An aspartate on one of the target's helices offers its negative charge to an approaching binder, beside a patch of leucine, proline and glycine. The target is an Hpt domain-containing protein from Acidobacterium, possibly a single domain of it, and the binder is a nanobody.

Target sequence: MALDDEKLATIQIKLDAIWKASKPALLERLATLESSCGEWLDHPENEDARQTAHDAAHKLAGVLGTFGLARGSQIASEIERIVSTPGHEPLPQMPHLLAELREMIVVKQ

Starting nanobody: DVQLQASGGGSVQAGGSLRLSCVASQNVSKIWMMGWYRQVPGSQRERVALIMFANIKYAGSVEGRFTISRDNAKNSIYLQMNNLKPEDSAVYYCRAWDSGQYWGQGTQVTVSS

Here is the predicted structure of the unmutated complex.
């Protein structure tokens, strides 16, 4: 049975508050992802950058769904998959995935 | 298909300043990463500065002297180069990442002592 409207509204207020408290840390992790992906795109042999990107993407993929950003979690998972292969050059879609991910996190109130 | 047009190079005395411009054929606000690279004859191109939305990285040799910026209204990025040194002399190229990698034509910077 679905929760009644009053309980659903209370849960949503709490989730909104947690999102607002969490957003700065999520933006910092996104900045880490963008910076490490940029370094890897420029120097594909840089394994430290690839591994940093992997870790940041993994952590974002694991948390964004909690805040109702299912598409953001899917994007982060795709970036994680791309950066999981050592020695491969970045795929052409990676810059667009990063831009979409940033927009989704920034726009959410 | 991003087309890039770099300009603003020239000759300047050591300690002087120059501002390079790179105009993009697409809205730069939608281009994830753009940057400036430089090349002296006989060397590989080297990264000078990158801009990734709000994130900026500089080569150590130019940090504190060079500033990269973005102007969405003019579809441009800039490189403000202050306190120029003779070792900054090079051909400077702008670069963009979108559905592929794109380079502008070079602009020559010459710093005399």
């Amino acid at each position: 049975m679905a929760l009644d409207d009053e309980k659903l509204a209370t849960i949503q207020i709490k989730l909104d508050a947690i999102w607002k408290a969490s957003k700065p840390a999520l933006l910092e992790r996104l900045a880490t992802l963008e910076s490490s992906c940029g370094e890897w795109l420029d120097h594909p042999e840089n394994e430290d950058a690839r591994q940093t990107a992997h870790d940041a993407a993994h952590k974002l993929a694991g948390v964004l769904g909690t805040f109702g950003l299912a598409r953001g979690s899917q994007i982060a998972s795709e970036i994680e998959r791309i950066v999981s292969t050592p020695g491969h050059e970045p795929l052409p879609q990676m810059p667009h995935l990063l831009a979409e991910l940033r927009e989704m996190i920034v726009v959410k109130q | 298909d991003v087309q890039l047009q770099a300009s603003g190079g020239g000759s300047v005395q050591a300690g002087g300043s120059l501002r390079l411009s790179c105009v993009a054929s697409q809205n730069v606000s939608k281009i994830w990463m753009m940057g400036w690279y430089r090349q002296v004859p006989g060397s590989q191109r080297e990264r000078v500065a990158l801009i990734m939305f709000a994130n900026i990285k500089y080569a150590g040799s130019v940090e504190g002297r060079f500033t990269i910026s973005r102007d969405n209204a003019k579809n441009s990025i800039y490189l403000q180069m202050n306190n120029l040194k003779p070792e900054d002399s090079a051909v400077y190229y702008c670069r963009a990442w979108d559905s592929g990698q794109y380079w502008g034509q070079g602009t020559q910077v010459t710093v005399s002592s």

Residues are numbered sequentially along each chain, without an antibody scheme, which makes that aspartate the target's D42. Every replacement is in the nanobody and is compared with the baseline, the best design so far. All structures and binding effects are computed, not measured, and may be mistaken.

Trial 1 makes N55→G in CDR2. The asparagine rests on target A31 and hydrogen-bonds to its backbone and to target E34. The result is a predicted loss, with no reliable placement of the nanobody. Glycine has no side chain to make these contacts, which the starting design seems to need.

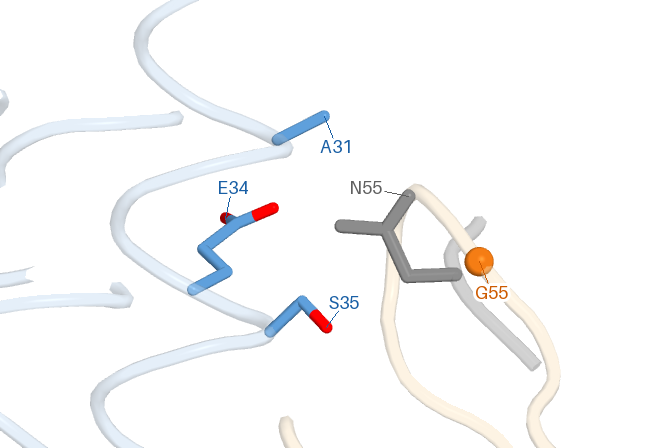
N55→G near target A31, E34 and S35, with the old side chain in gray, the new residue in orange and the target's residues in blue. Only one of the repeated predictions is pictured each time, with dashes for its possible hydrogen bonds; the description keeps to bonds found in a majority of the models.

Trial 2 combines M33→F in CDR1 with R95→Y and D98→S in CDR3. M33 lies against target G38, R95 forms a salt bridge with target D42, and D98 hydrogen-bonds to target H96. Computed binding goes down, and the docking becomes uncertain. Two charges vanish and two rings arrive together, so no single replacement can be blamed.

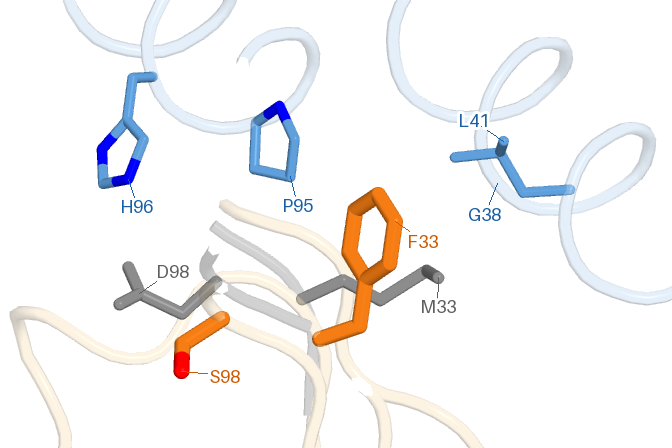
M33→F and D98→S with target G38, L41, P95 and H96.

Trial 3 tries M52→H in CDR2, where methionine touches target S35. The modelled interface deteriorates, leaving no dependable arrangement to inspect. A rigid ring may fit poorly where a flexible chain lay along the helix.

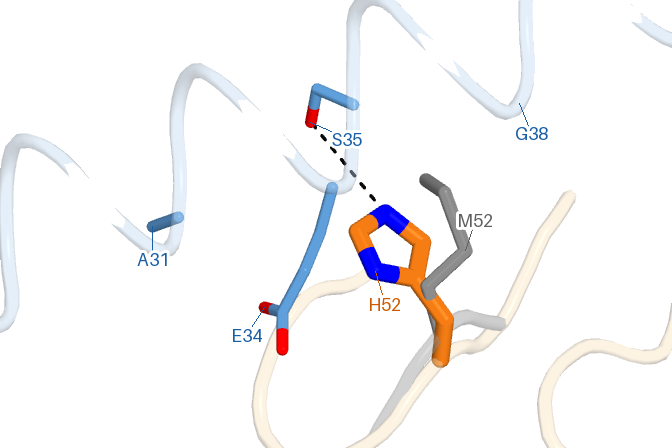
M52→H beside target A31, E34, S35 and G38.

Trial 4 makes N55→Q, lengthening the amide that meets target A31 and E34. Computed binding stays about level. Glutamine keeps the packing and backbone hydrogen bond at A31, but the bond to E34 goes, as does a salt bridge between nanobody K57 and target E39. This suggests that A31 is the more useful partner here.

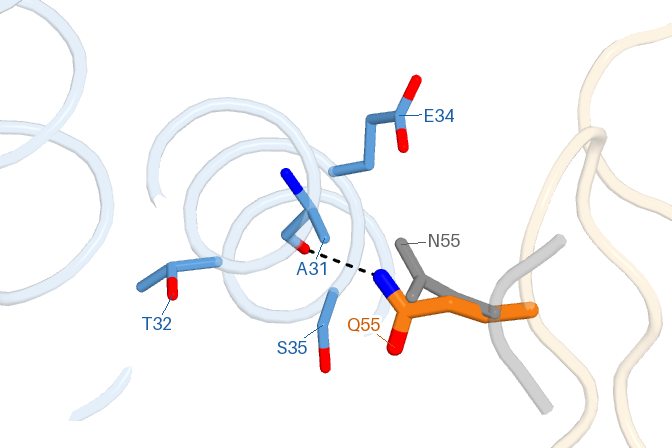
N55→Q with target A31, T32, E34 and S35.

Trial 5 puts M52→L at the contact with target S35. A predicted loss follows, and the complex cannot be modelled with confidence. Leucine preserves the hydrophobic character, so that alone seems insufficient; its forked tip may sit awkwardly against the helix.

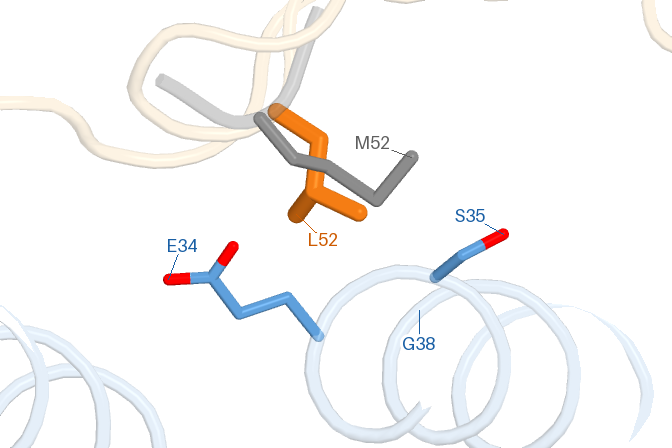
M52→L near target E34, S35 and G38.

In trial 6, M33→Q replaces the methionine lying over target G38. The modelled interface deteriorates, and the nanobody's position is left in doubt. Glycine exposes a flat stretch of helix, which probably suits a nonpolar chain better than an amide needing hydrogen-bond partners.

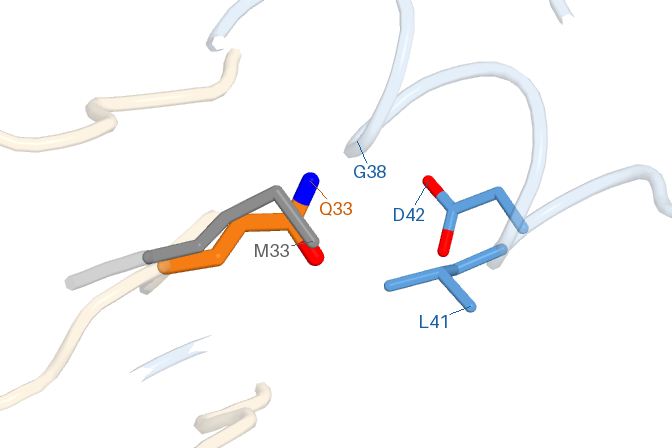
M33→Q with target G38, L41 and D42.

Trial 7 tests R95→Y alone, replacing an arginine paired with target D42. Computed binding goes down, without a trustworthy model of the complex. The lost charge or the ring's awkward bulk could be responsible. Either way, this replacement could have sufficed to sink trial 2.

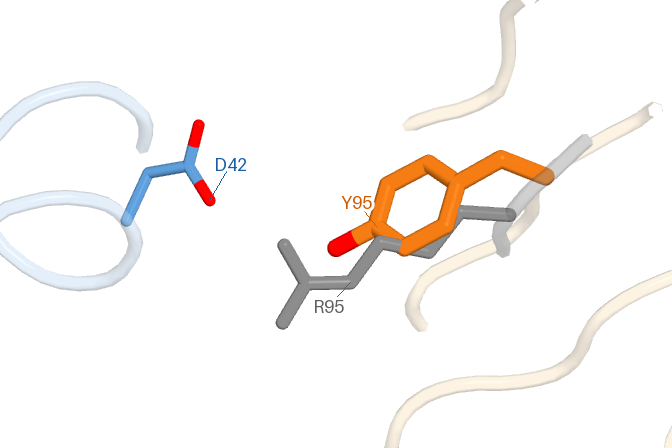
R95→Y opposite target D42.

Trial 8 brings together W32→F in CDR1, N55→G in CDR2 and W97→Y in CDR3. W32 covers target E34, C37, G38, L41, P95 and L98; N55 holds target A31 and E34; W97 leans on target L41. The predicted gain is large, and all three replacements enter the baseline.

F32 keeps the tryptophan's partners except C37. Y97 stays on L41 and adds a hydrogen bond to target D42, while G55 makes no lasting contact. Elsewhere, nanobody R47 hydrogen-bonds to target H43, F53 reaches target E34, and A54 settles on target A31. Smaller side chains may let the surfaces seat more closely, though none can take individual credit. N55→G was unfavorable alone, so either its effect depends on its neighbors or the other replacements outweigh it.

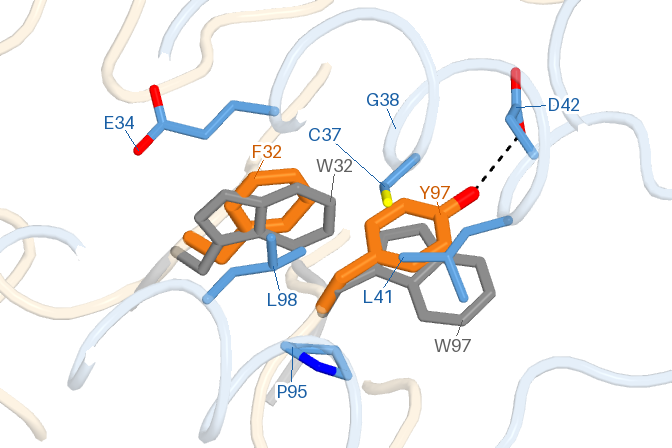
W32→F and W97→Y with target E34, C37, G38, L41, D42, P95 and L98.

Trial 9 makes S99→N in CDR3, where serine only grazes target P92. The modelled interface improves, and N99 is carried forward. It packs against target H96, while nanobody G100 gains a backbone-to-backbone hydrogen bond with P92 and L50 meets target D42. The longer side chain plausibly helps seat the loop, enough to offset the loss of R95's salt bridge to D42.

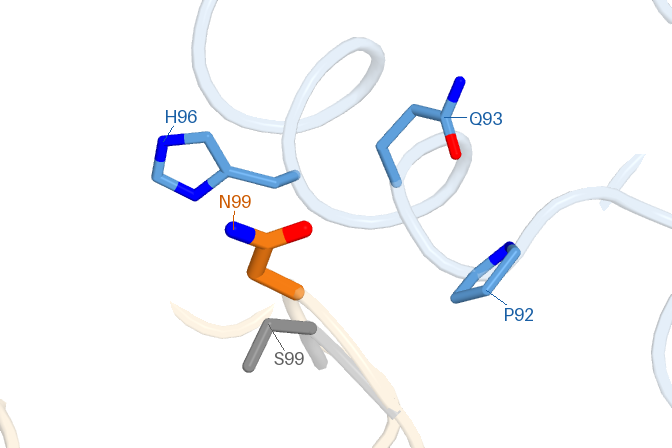
S99→N near target P92, Q93 and H96.

Trial 10 combines F32→L, F53→M and N99→V. F32 fills the patch around target G38, L41, P95 and L98; F53 lies on target E34, A99 and R102; N99 touches target H96. Computed binding drops sharply, and no convincing complex emerges. Removing both flat rings may strip away much of the packing, although the valine could also contribute.

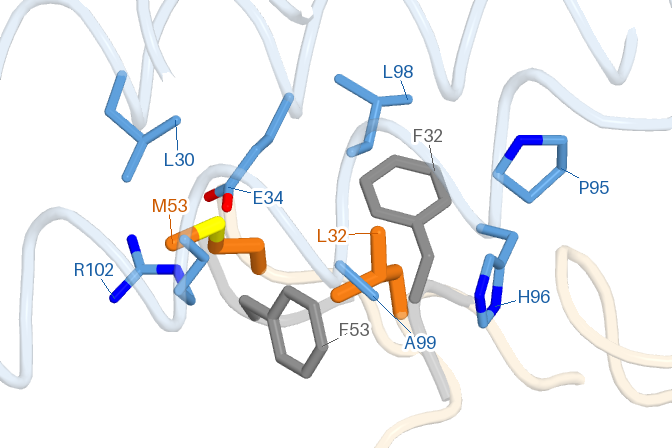
F53→M and F32→L, laid onto the earlier design's pose, with target L30, E34, P95, H96, L98, A99 and R102.

Trial 11 makes F32→G alone, removing the ring from target E34, G38, L41, P95 and L98. The predicted loss is large, with no secure docking. Glycine presumably leaves a hollow and loosens CDR1, pointing to position 32 as an anchor.

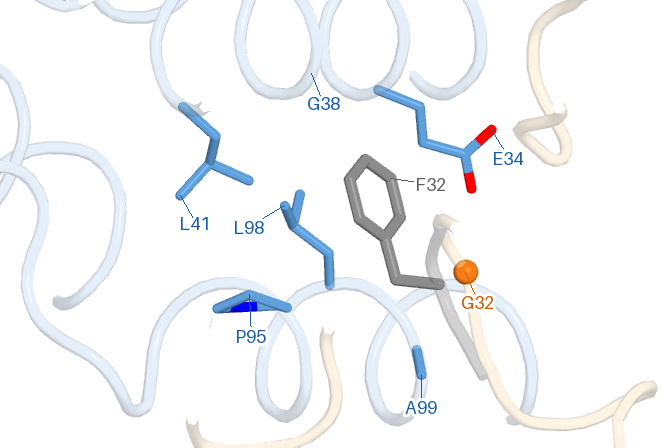
F32→G, laid onto the earlier design's pose, with target E34, G38, L41, P95, L98 and A99.

Trial 12 tries D98→L at the hydrogen bond to target H96. The modelled interface deteriorates. Leucine only brushes target P92, P95 and H96, and the nanobody contacts gained in trial 9 disappear, although R95 regains target D42. The aspartate's bond may hold this part of CDR3 in place.

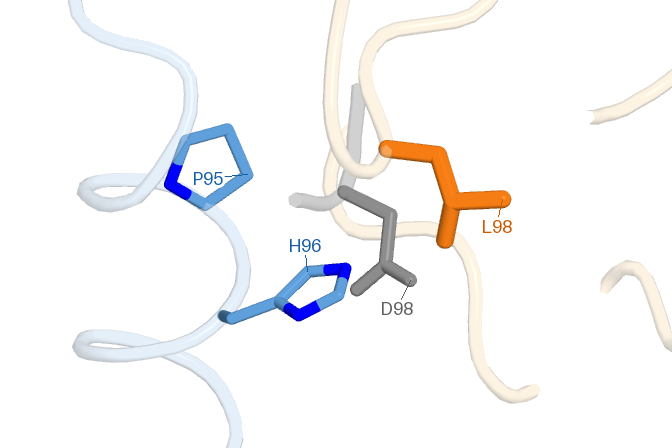
D98→L beside target P95 and H96.

Trial 13 reverses the charge of that same partner of target H96 with D98→R. This gives a predicted loss. Arginine hardly meets the target, and nanobody G100 loses its bond to target P92, while R95 again pairs with target D42. As with leucine, the likely shortfall is the missing short hydrogen-bond acceptor.

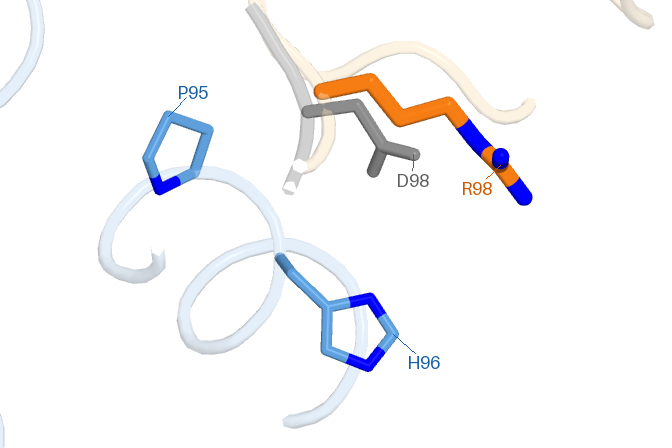
D98→R beside target P95 and H96.

Trial 14 makes G55→K, at a glycine with no persistent target contact. Computed binding goes up, and K55 joins the baseline. Lysine packs on target A31, nanobody K57 hydrogen-bonds to target S35, and R95 recovers its salt bridge to target D42. Nanobody M33, L50 and A54 give up contacts with target L41, D42 and A31, respectively. Restoring a side chain against A31 may help, as may positive charge near an acidic surface, though K55 itself forms no salt bridge.

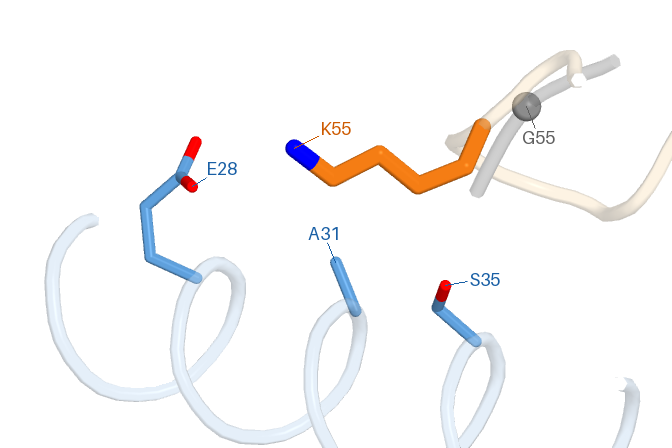
G55→K with target E28, A31 and S35.

Trial 15 combines F32→L, Y97→L and D98→A. F32 covers the target's nonpolar patch, Y97 packs on target L41 and P95 and hydrogen-bonds to target D42, and D98 now just skims target P92, P95 and H96. The modelled interface deteriorates severely, and the placement becomes unreliable. Leucines probably cover this surface less well than rings do, but the three effects cannot be separated.

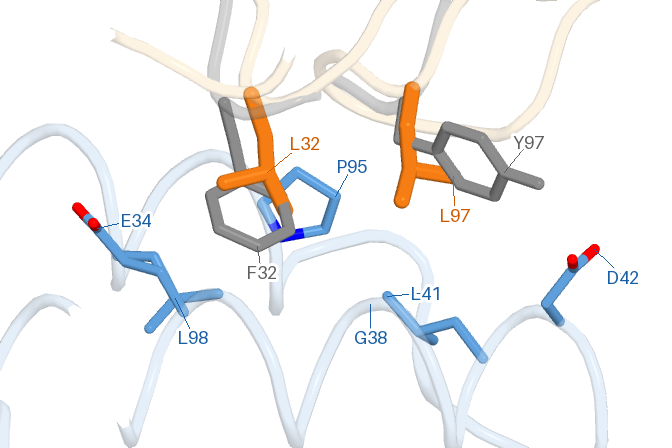
F32→L and Y97→L with target E34, G38, L41, D42, P95 and L98.

Trial 16 makes M52→N, replacing the methionine on target S35. It brings a predicted gain and is kept. Asparagine only lightly touches target E34 and G38, yet nanobody M33, L50 and A54 recover the contacts lost in trial 14. Meanwhile nanobody Y37 leaves target D42, and R47 loses its salt bridge to target E39. A compact polar residue may let its neighbors settle better than histidine or leucine would, though those were tried on a different baseline.

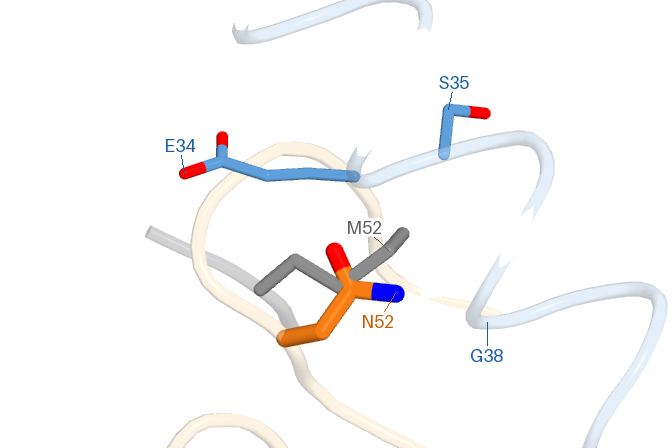
M52→N near target E34, S35 and G38.

This design is the best overall, with a confidently modelled interface and a large predicted gain over the start. It carries W32→F, M52→N, N55→K, W97→Y and S99→N.

Final nanobody: DVQLQASGGGSVQAGGSLRLSCVASQNVSKIFMMGWYRQVPGSQRERVALINFAKIKYAGSVEGRFTISRDNAKNSIYLQMNNLKPEDSAVYYCRAYDNGQYWGQGTQVTVSS

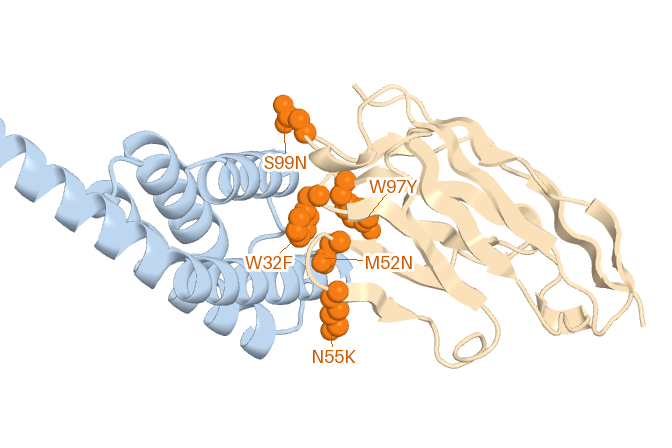
The whole final complex, with the target in pale blue, the nanobody in pale orange and the side chains that differ from the start as orange spheres.

The predictions favor a binder that covers the target's G38, L41, P95 and L98 patch with an aromatic anchor at position 32, here phenylalanine, supported by M33 and Y97. Nanobody F53 extends the packing to target E34, A99 and R102. Positive side chains meet the acidic rim in the final model: nanobody R47 and K57 pair with target D42, K57 also with target E39, and K30 with target E103.

In CDR3, the models prefer short polar residues, D98 and N99, against target H96, with the backbone of G100 bonded to target P92. In CDR2 they prefer compact asparagine at 52 and lysine at 55, with A54 against target A31. They disfavor emptying position 32, exchanging several interface rings for aliphatic chains at once, and placing leucine or arginine at 98. On the starting design, they also disfavor glutamine at 33, histidine or leucine at 52, glycine alone at 55, and tyrosine at 95.